The target was a DUF192 domain-containing protein from Rheinheimera.

Target sequence: MLKDKALYRFSDELLLSHLWLPAGFWGRLRGLIGRPALQLSQGMLLANCHAVHMFFMRYRIDVVFIDKDFVITSTVSELAPFSWCSDAGASHTLELAAGAIAYMSLTVGQQLVVRDK

Starting minibinder sequence: NPPNLTPAEEERANIIQLMFKLAERLGSPEALALARRVLSTGESAPEGLREVLPEMSEEDIENLLEILEDAGYDETAAIVREALEAKRAQN

Modelled complex:
Amino acid sequence: MLKDKALYRFSDELLLSHLWLPAGFWGRLRGLIGRPALQLSQGMLLANCHAVHMFFMRYRIDVVFIDKDFVITSTVSELAPFSWCSDAGASHTLELAAGAIAYMSLTVGQQLVVRDK
Amino acid sequence: NPPNLTPAEEERANIIQLMFKLAERLGSPEALALARRVLSTGESAPEGLREVLPEMSEEDIENLLEILEDAGYDETAAIVREALEAKRAQN
Repeated sequence: MLKDKALYRFSDELLLSHLWLPAGFWGRLRGLIGRPALQLSQGMLLANCHAVHMFFMRYRIDVVFIDKDFVITSTVSELAPFSWCSDAGASHTLELAAGAIAYMSLTVGQQLVVRDK
Repeated sequence: NPPNLTPAEEERANIIQLMFKLAERLGSPEALALARRVLSTGESAPEGLREVLPEMSEEDIENLLEILEDAGYDETAAIVREALEAKRAQN
């Protein structure tokens, strides 16, 4: 079972009410595969990951790279199926619904916080 | 914009990538060579995946089946389900 957490901006603004942290080979492979497109309230956090290489997708996603202090290092809007992106300066990767970066005004330098629900 | 694939082309690409990931997980040079052959020749990816299944544990086959069913890859899922049933019958 994936852990169900929440994501906040450092200011305590709730960004995602459902943040999933998959682990292990099957957990990561199972991530977005066979699931409906992410809703704006949902996201996937891939710990110790600085590249996105998801192949089992039928929809676009937004990708946010974050460093070890959960500070946004770069953003990629509307990454398409069979595409990839990376950020060598990132420690973690946040996958969001397409358009979420614009909707939440996520920009480089913002700090994020993960909390238990 | 990225290429637009038909559903069949998407399934083929995803099954081949899955075969590469399984070969890595298994540490199997045979599975890796098979994935490369399917990629290069146009032969059936679902039948290629069938050839990897004997090397996989029952638990791994169960996980694979669930992913294929969730993705809607019914023909490929049927191949994997048959192998899982055969493996369960051996025990």

All structures and binding outcomes here were predicted computationally, and none was measured in an experiment.

## Trial 1: P2E/L64T

The predicted effect of P2E/L64T on target engagement was an improvement over the starting design. Binder loop residue P2 had grazed target R60 and P81, and E2 grazed only R60. In helix 4, T64 largely gave up the leucine's packing on target W26. Elsewhere, binder N14 gained a hydrogen bond to the backbone of target F56, and binder I67 and A71 packed on its ring. This closer fit may explain the gain, though neither change was tested alone. Both were kept.

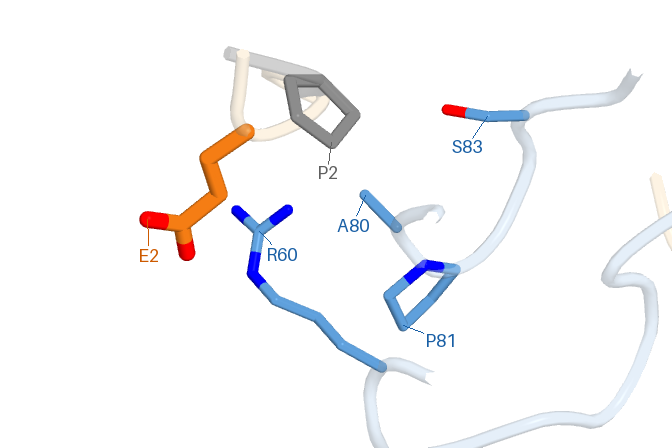
P2E near target R60, A80, P81 and S83, with the old side chain gray, the new one orange and target residues blue. Throughout, dashed lines are the polar contacts of just the one model drawn; the text follows the consensus of the predictions, so the two can differ.

## Trial 2: Q17S/I67Q

With Q17S/I67Q, the design was predicted to bind far more loosely than the running best. Q17 in helix 1 had packed on target F55, and I67 in helix 4 on target W26, L29, R30 and F56. The variant could not be placed reliably on the target. Shortening one side chain and making the other polar probably weakened the hydrophobic contact.

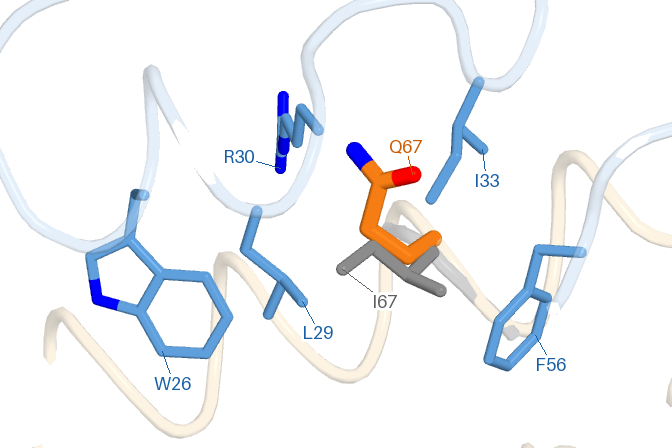
I67Q laid onto the earlier design's pose, beside target W26, L29, R30, I33 and F56.

## Trial 3: I67A

Predicted binding strength for the I67A variant was far lower than for the running best. Again no dependable pose emerged, this time from a single change. Alanine is nonpolar but small, so the target surface around W26, L29 and F56 appeared to need isoleucine's bulk.

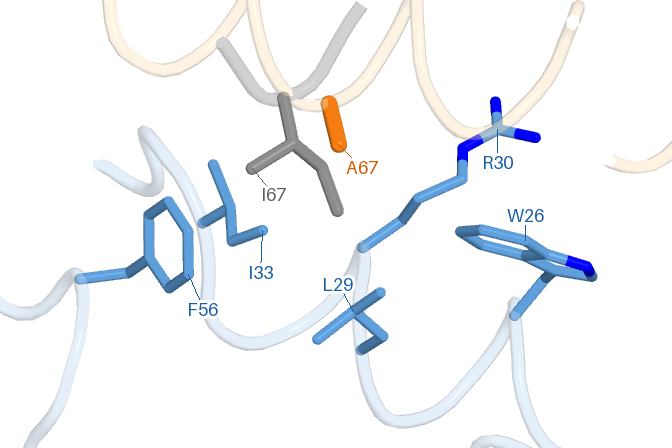
I67A beside target W26, L29, R30, I33 and F56.

## Trial 4: Q17F

Once Q17F was introduced, the modelled interaction strengthened. Where glutamine had packed only on target F55, phenylalanine reached L29, H53, F55 and F56. A broad ring plausibly suited this largely aromatic patch better than a polar amide did. The change was carried forward.

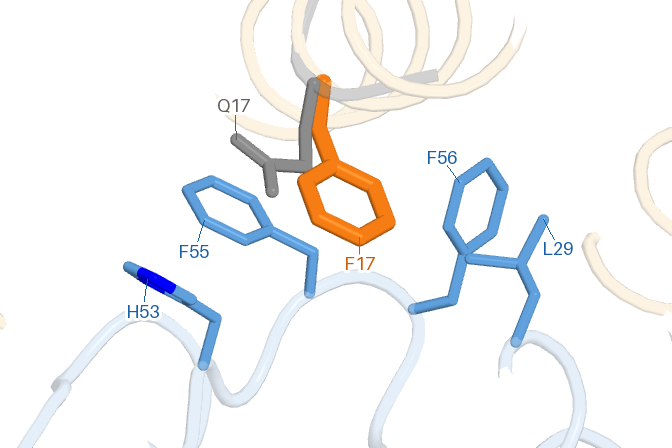
Q17F among target L29, H53, F55 and F56.

## Trial 5: E10Q/T76I

E10Q/T76I was predicted to be strongly affinity-reducing. E10 in helix 1 had packed on target F82, while T76 in helix 5 had no consistent target contact. The variant's placement was uncertain, and the old contacts offered little explanation, since glutamine removes glutamate's charge but keeps its size.

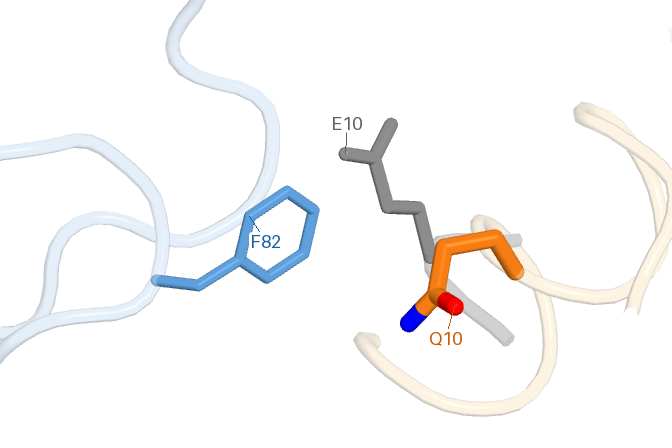
E10Q laid onto the earlier design's pose, beside target F82.

## Trial 6: E10Q/F20K

For predicted binding, E10Q/F20K was highly detrimental. F20 in helix 1 had made no steady contact with the target, and the variant again lacked a reliable pose. E10Q was common to both losses, which cast suspicion on removing that charge, although it was never tested alone.

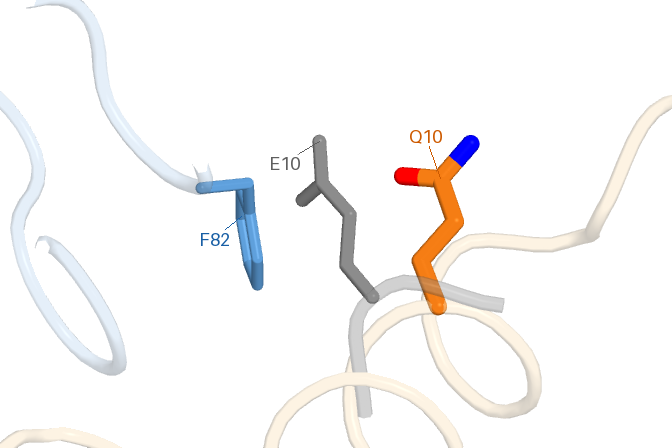
E10Q from this pair laid onto the earlier design's pose, next to target F82.

## Trial 7: G42D/P54A

G42D/P54A improved predicted target engagement relative to the running best. Neither binder position, 42 in a loop or 54 in helix 3, touched the target consistently before or after. Binder P3, A13 and F17 gained packing on target S83, F55 and L32, respectively, while some contacts with target W26 and L29 disappeared. Any benefit was presumably indirect, perhaps because alanine suits a helix better than proline. Both changes were kept.

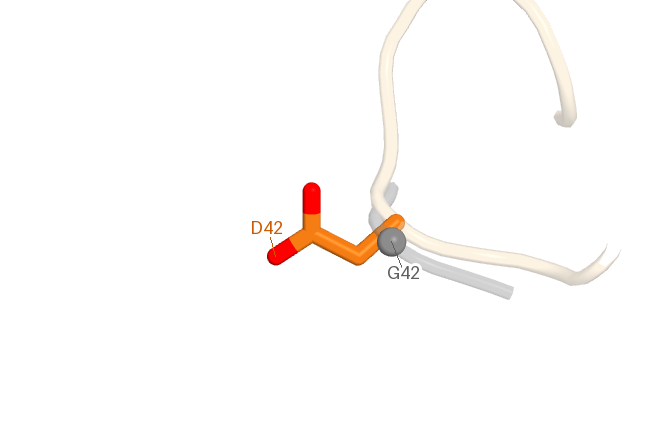
G42D, with no target residue close enough to be drawn.

## Trial 8: L18I/L22H

The L18I/L22H variant was modelled as a much looser binder than the running best. In helix 1, position 18 switched its packing from target F56 to I33, and H22 packed on target F25 and W26, where leucine had only brushed W26. However, binder G72 and Y73 lost their hydrogen bonds to target R58 and the F56 backbone. The new packing apparently did not make up for loosening the hold on that target loop.

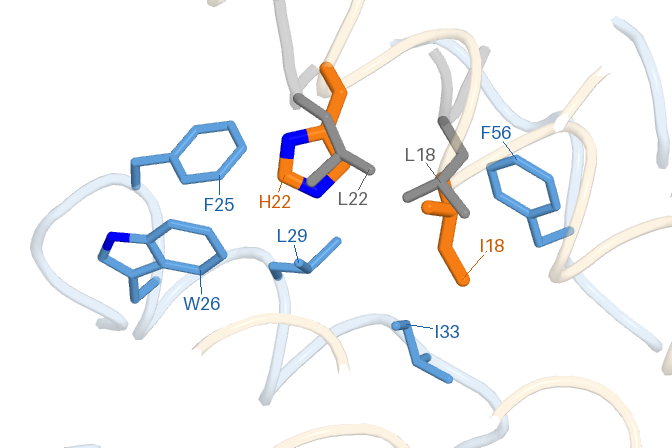
L18I/L22H beside target F25, W26, L29, I33 and F56.

## Trial 9: K21Y/A71Q

Computed binding strength for K21Y/A71Q fell far below that of the running best. K21 in helix 1 had packed on target L29. A71 in helix 4 had packed on target I33 and made a backbone hydrogen bond to target R58. No trustworthy pose was found, and either bulkier replacement might have crowded the interface.

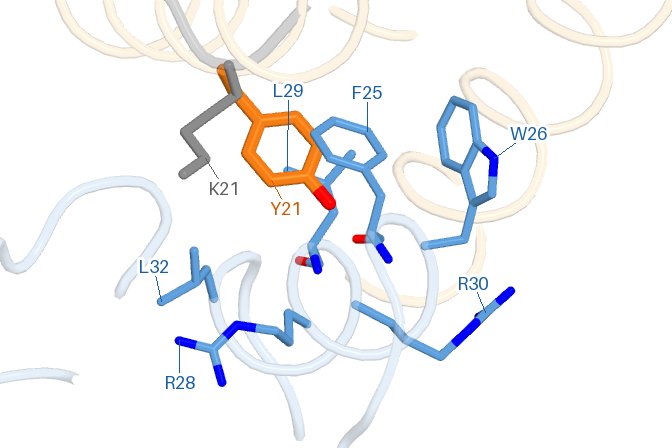
K21Y laid onto the earlier design's pose, near target F25, W26, R28, L29, R30 and L32.

## Trial 10: E2Q

After E2Q was introduced, the predicted interaction stayed about as strong. In the running best, E2 had formed a salt bridge with target R60 and packed on A80, whereas Q2 had no lasting contact. The bridge between binder E66 and target R30 also disappeared, while helix 1 gained packing on target F25, W26 and L29. The bridges were either minor or offset by that packing. E2 stayed.

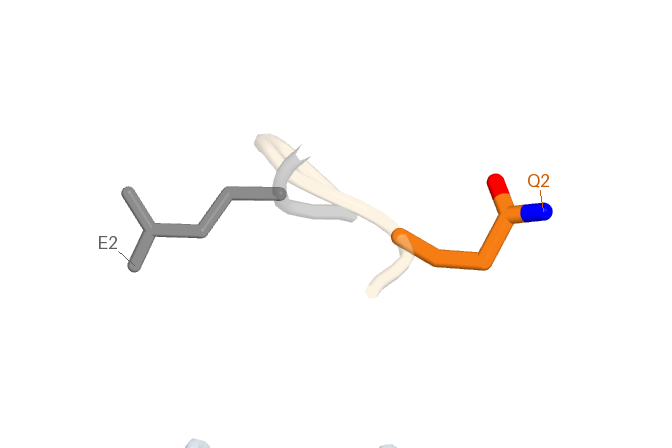
E2Q, with the old binder laid onto the new pose and no target residue close enough to be drawn.

## Trial 11: K21T/I67E

The prediction marked K21T/I67E as sharply affinity-reducing. K21 had rested on target L29, and I67 on target L29, R30 and I33. The variant had no credible pose. Despite the nearby arginine, glutamate probably fitted this greasy site poorly, in keeping with the other replacements of I67. The shorter threonine may also have contributed.

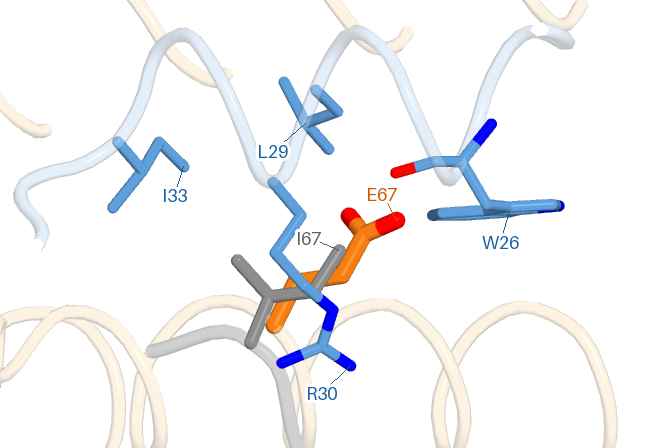
I67E laid onto the earlier design's pose, beside target W26, L29, R30 and I33.

## Trial 12: L18I/Y73N

L18I/Y73N was very detrimental to modelled binding. Position 18 still packed on target F56. Binder loop residue Y73 had packed on target I33, F56 and R58 and hydrogen-bonded to the backbone of F56 and M57, but N73 retained only the F56 packing. Losing tyrosine's ring and hydroxyl was a likely cause, though L18I had also appeared in an earlier loss.

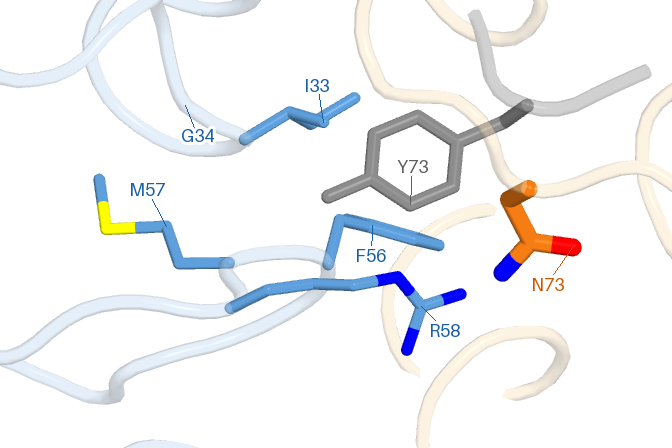
Y73N beside target I33, G34, F56, M57 and R58.

## Trial 13: P3K

With P3K, predicted target engagement was comparable to the running best. Proline in this binder loop had packed on target F82 and S83, and lysine kept only F82, suggesting that the S83 contact mattered little. The change was not adopted.

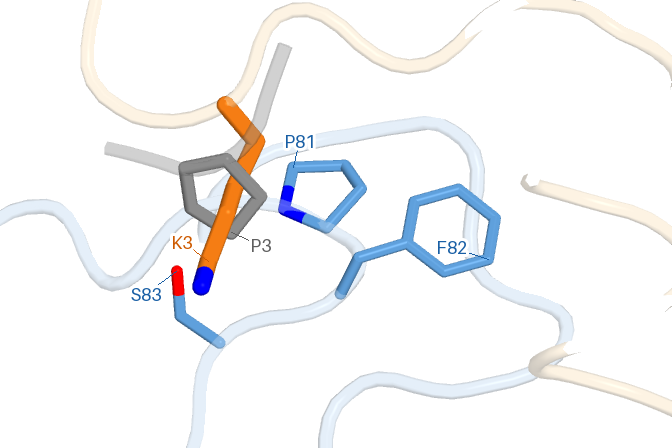
P3K near target P81, F82 and S83.

## Trial 14: N14R/E24M

N14R/E24M gave a design expected to bind far more loosely than the running best. Both positions lay in helix 1. R14 kept asparagine's packing on target F56 and F82 and added F55, but lost the hydrogen bond to the F56 backbone. Binder L18 also left F56. M24 lost only a glancing contact with target F25, so the change at 14 seemed the likelier cause.

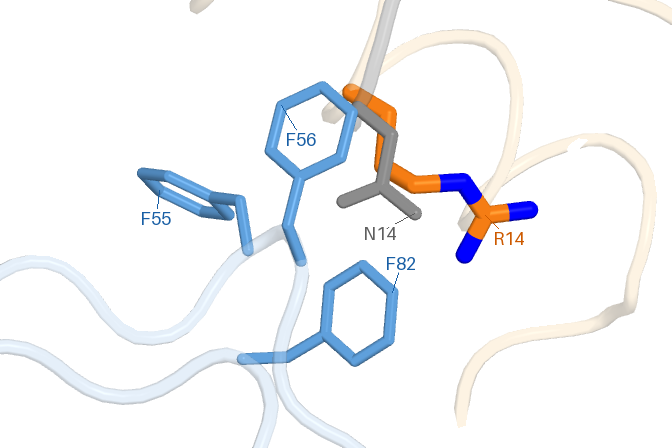
N14R among target F55, F56 and F82.

## Trial 15: F17Y/F20K

Predicted binding strength for F17Y/F20K was higher than for the running best. Y17 kept the ring's packing on target F55 and F56 and exchanged L32 for H53, while position 20 remained without steady contact. Binder L22 regained target W26, although binder E66 and G72 lost their polar links to target R30 and R58. Tyrosine may have suited the histidine edge of the patch, and lysine an exposed position, but their effects were not separated. Both were kept. This tolerance of F20K added to the suspicion of E10Q in trial 6.

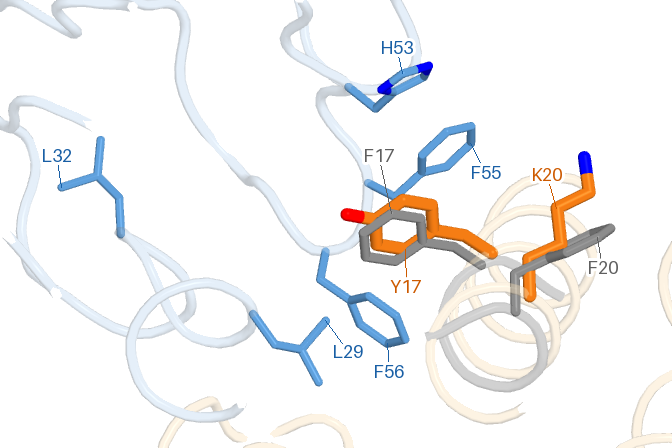
F17Y/F20K with target L29, L32, H53, F55 and F56.

## Trial 16: Y17K/L68F

When Y17K/L68F was introduced, the modelled interaction weakened greatly. Y17 had packed on target H53, F55 and F56, and L68 in helix 4 on F56. The variant could not be positioned with confidence. Lysine removed the ring from an aromatic patch, and the larger F68 may have crowded target F56.

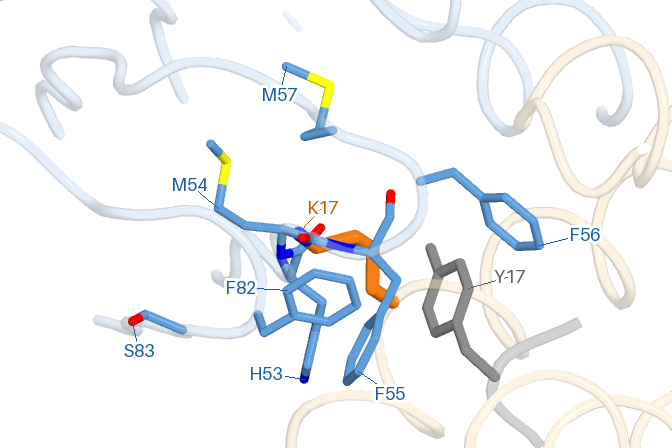
Y17K laid onto the earlier design's pose, near target H53, M54, F55, F56, M57, F82 and S83.

## The final design

The overall best came from trial 15 and carried P2E/Q17Y/F20K/G42D/P54A/L64T. Its interface was modelled with confidence, and its predicted binding was far better than that of the starting design.

Final sequence: NEPNLTPAEEERANIIYLMKKLAERLGSPEALALARRVLSTDESAPEGLREVLAEMSEEDIENTLEILEDAGYDETAAIVREALEAKRAQN

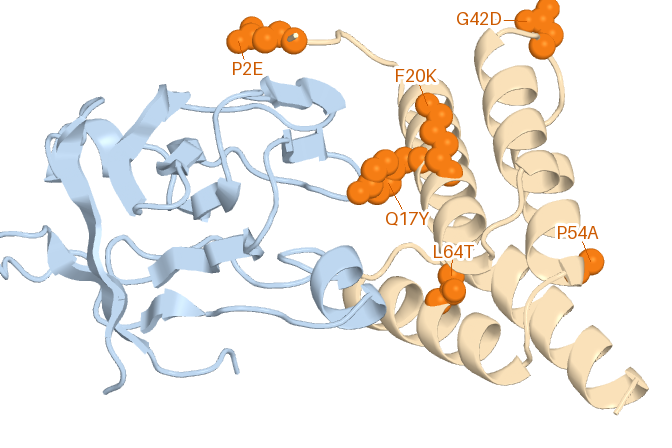
The final complex, with the target pale blue, the binder pale orange and side chains that differ from the start as orange spheres.

The predictions favored a binder that covered the target's hydrophobic surface from helices 1 and 4. The clearest preferences, each backed by a single change, were an aromatic ring at binder position 17 against target F55 and F56, and a bulky aliphatic side chain at 67 against target L29 and R30. Paired changes suggested keeping N14 and Y73, which both packed on target F56 and hydrogen-bonded to its backbone. More tentatively, they supported E10 beside target F82, leucines at 18 and 68 on F56, K21 on L29 and a small A71 against I33.

Binder positions 2 and 3 were more forgiving, and the salt bridge to target R60 appeared dispensable. The changes to avoid, as far as the predictions showed, were shrinking position 67 or making it polar, removing the ring at 17, and trading hydrogen bonds to the target's F56 loop for extra packing.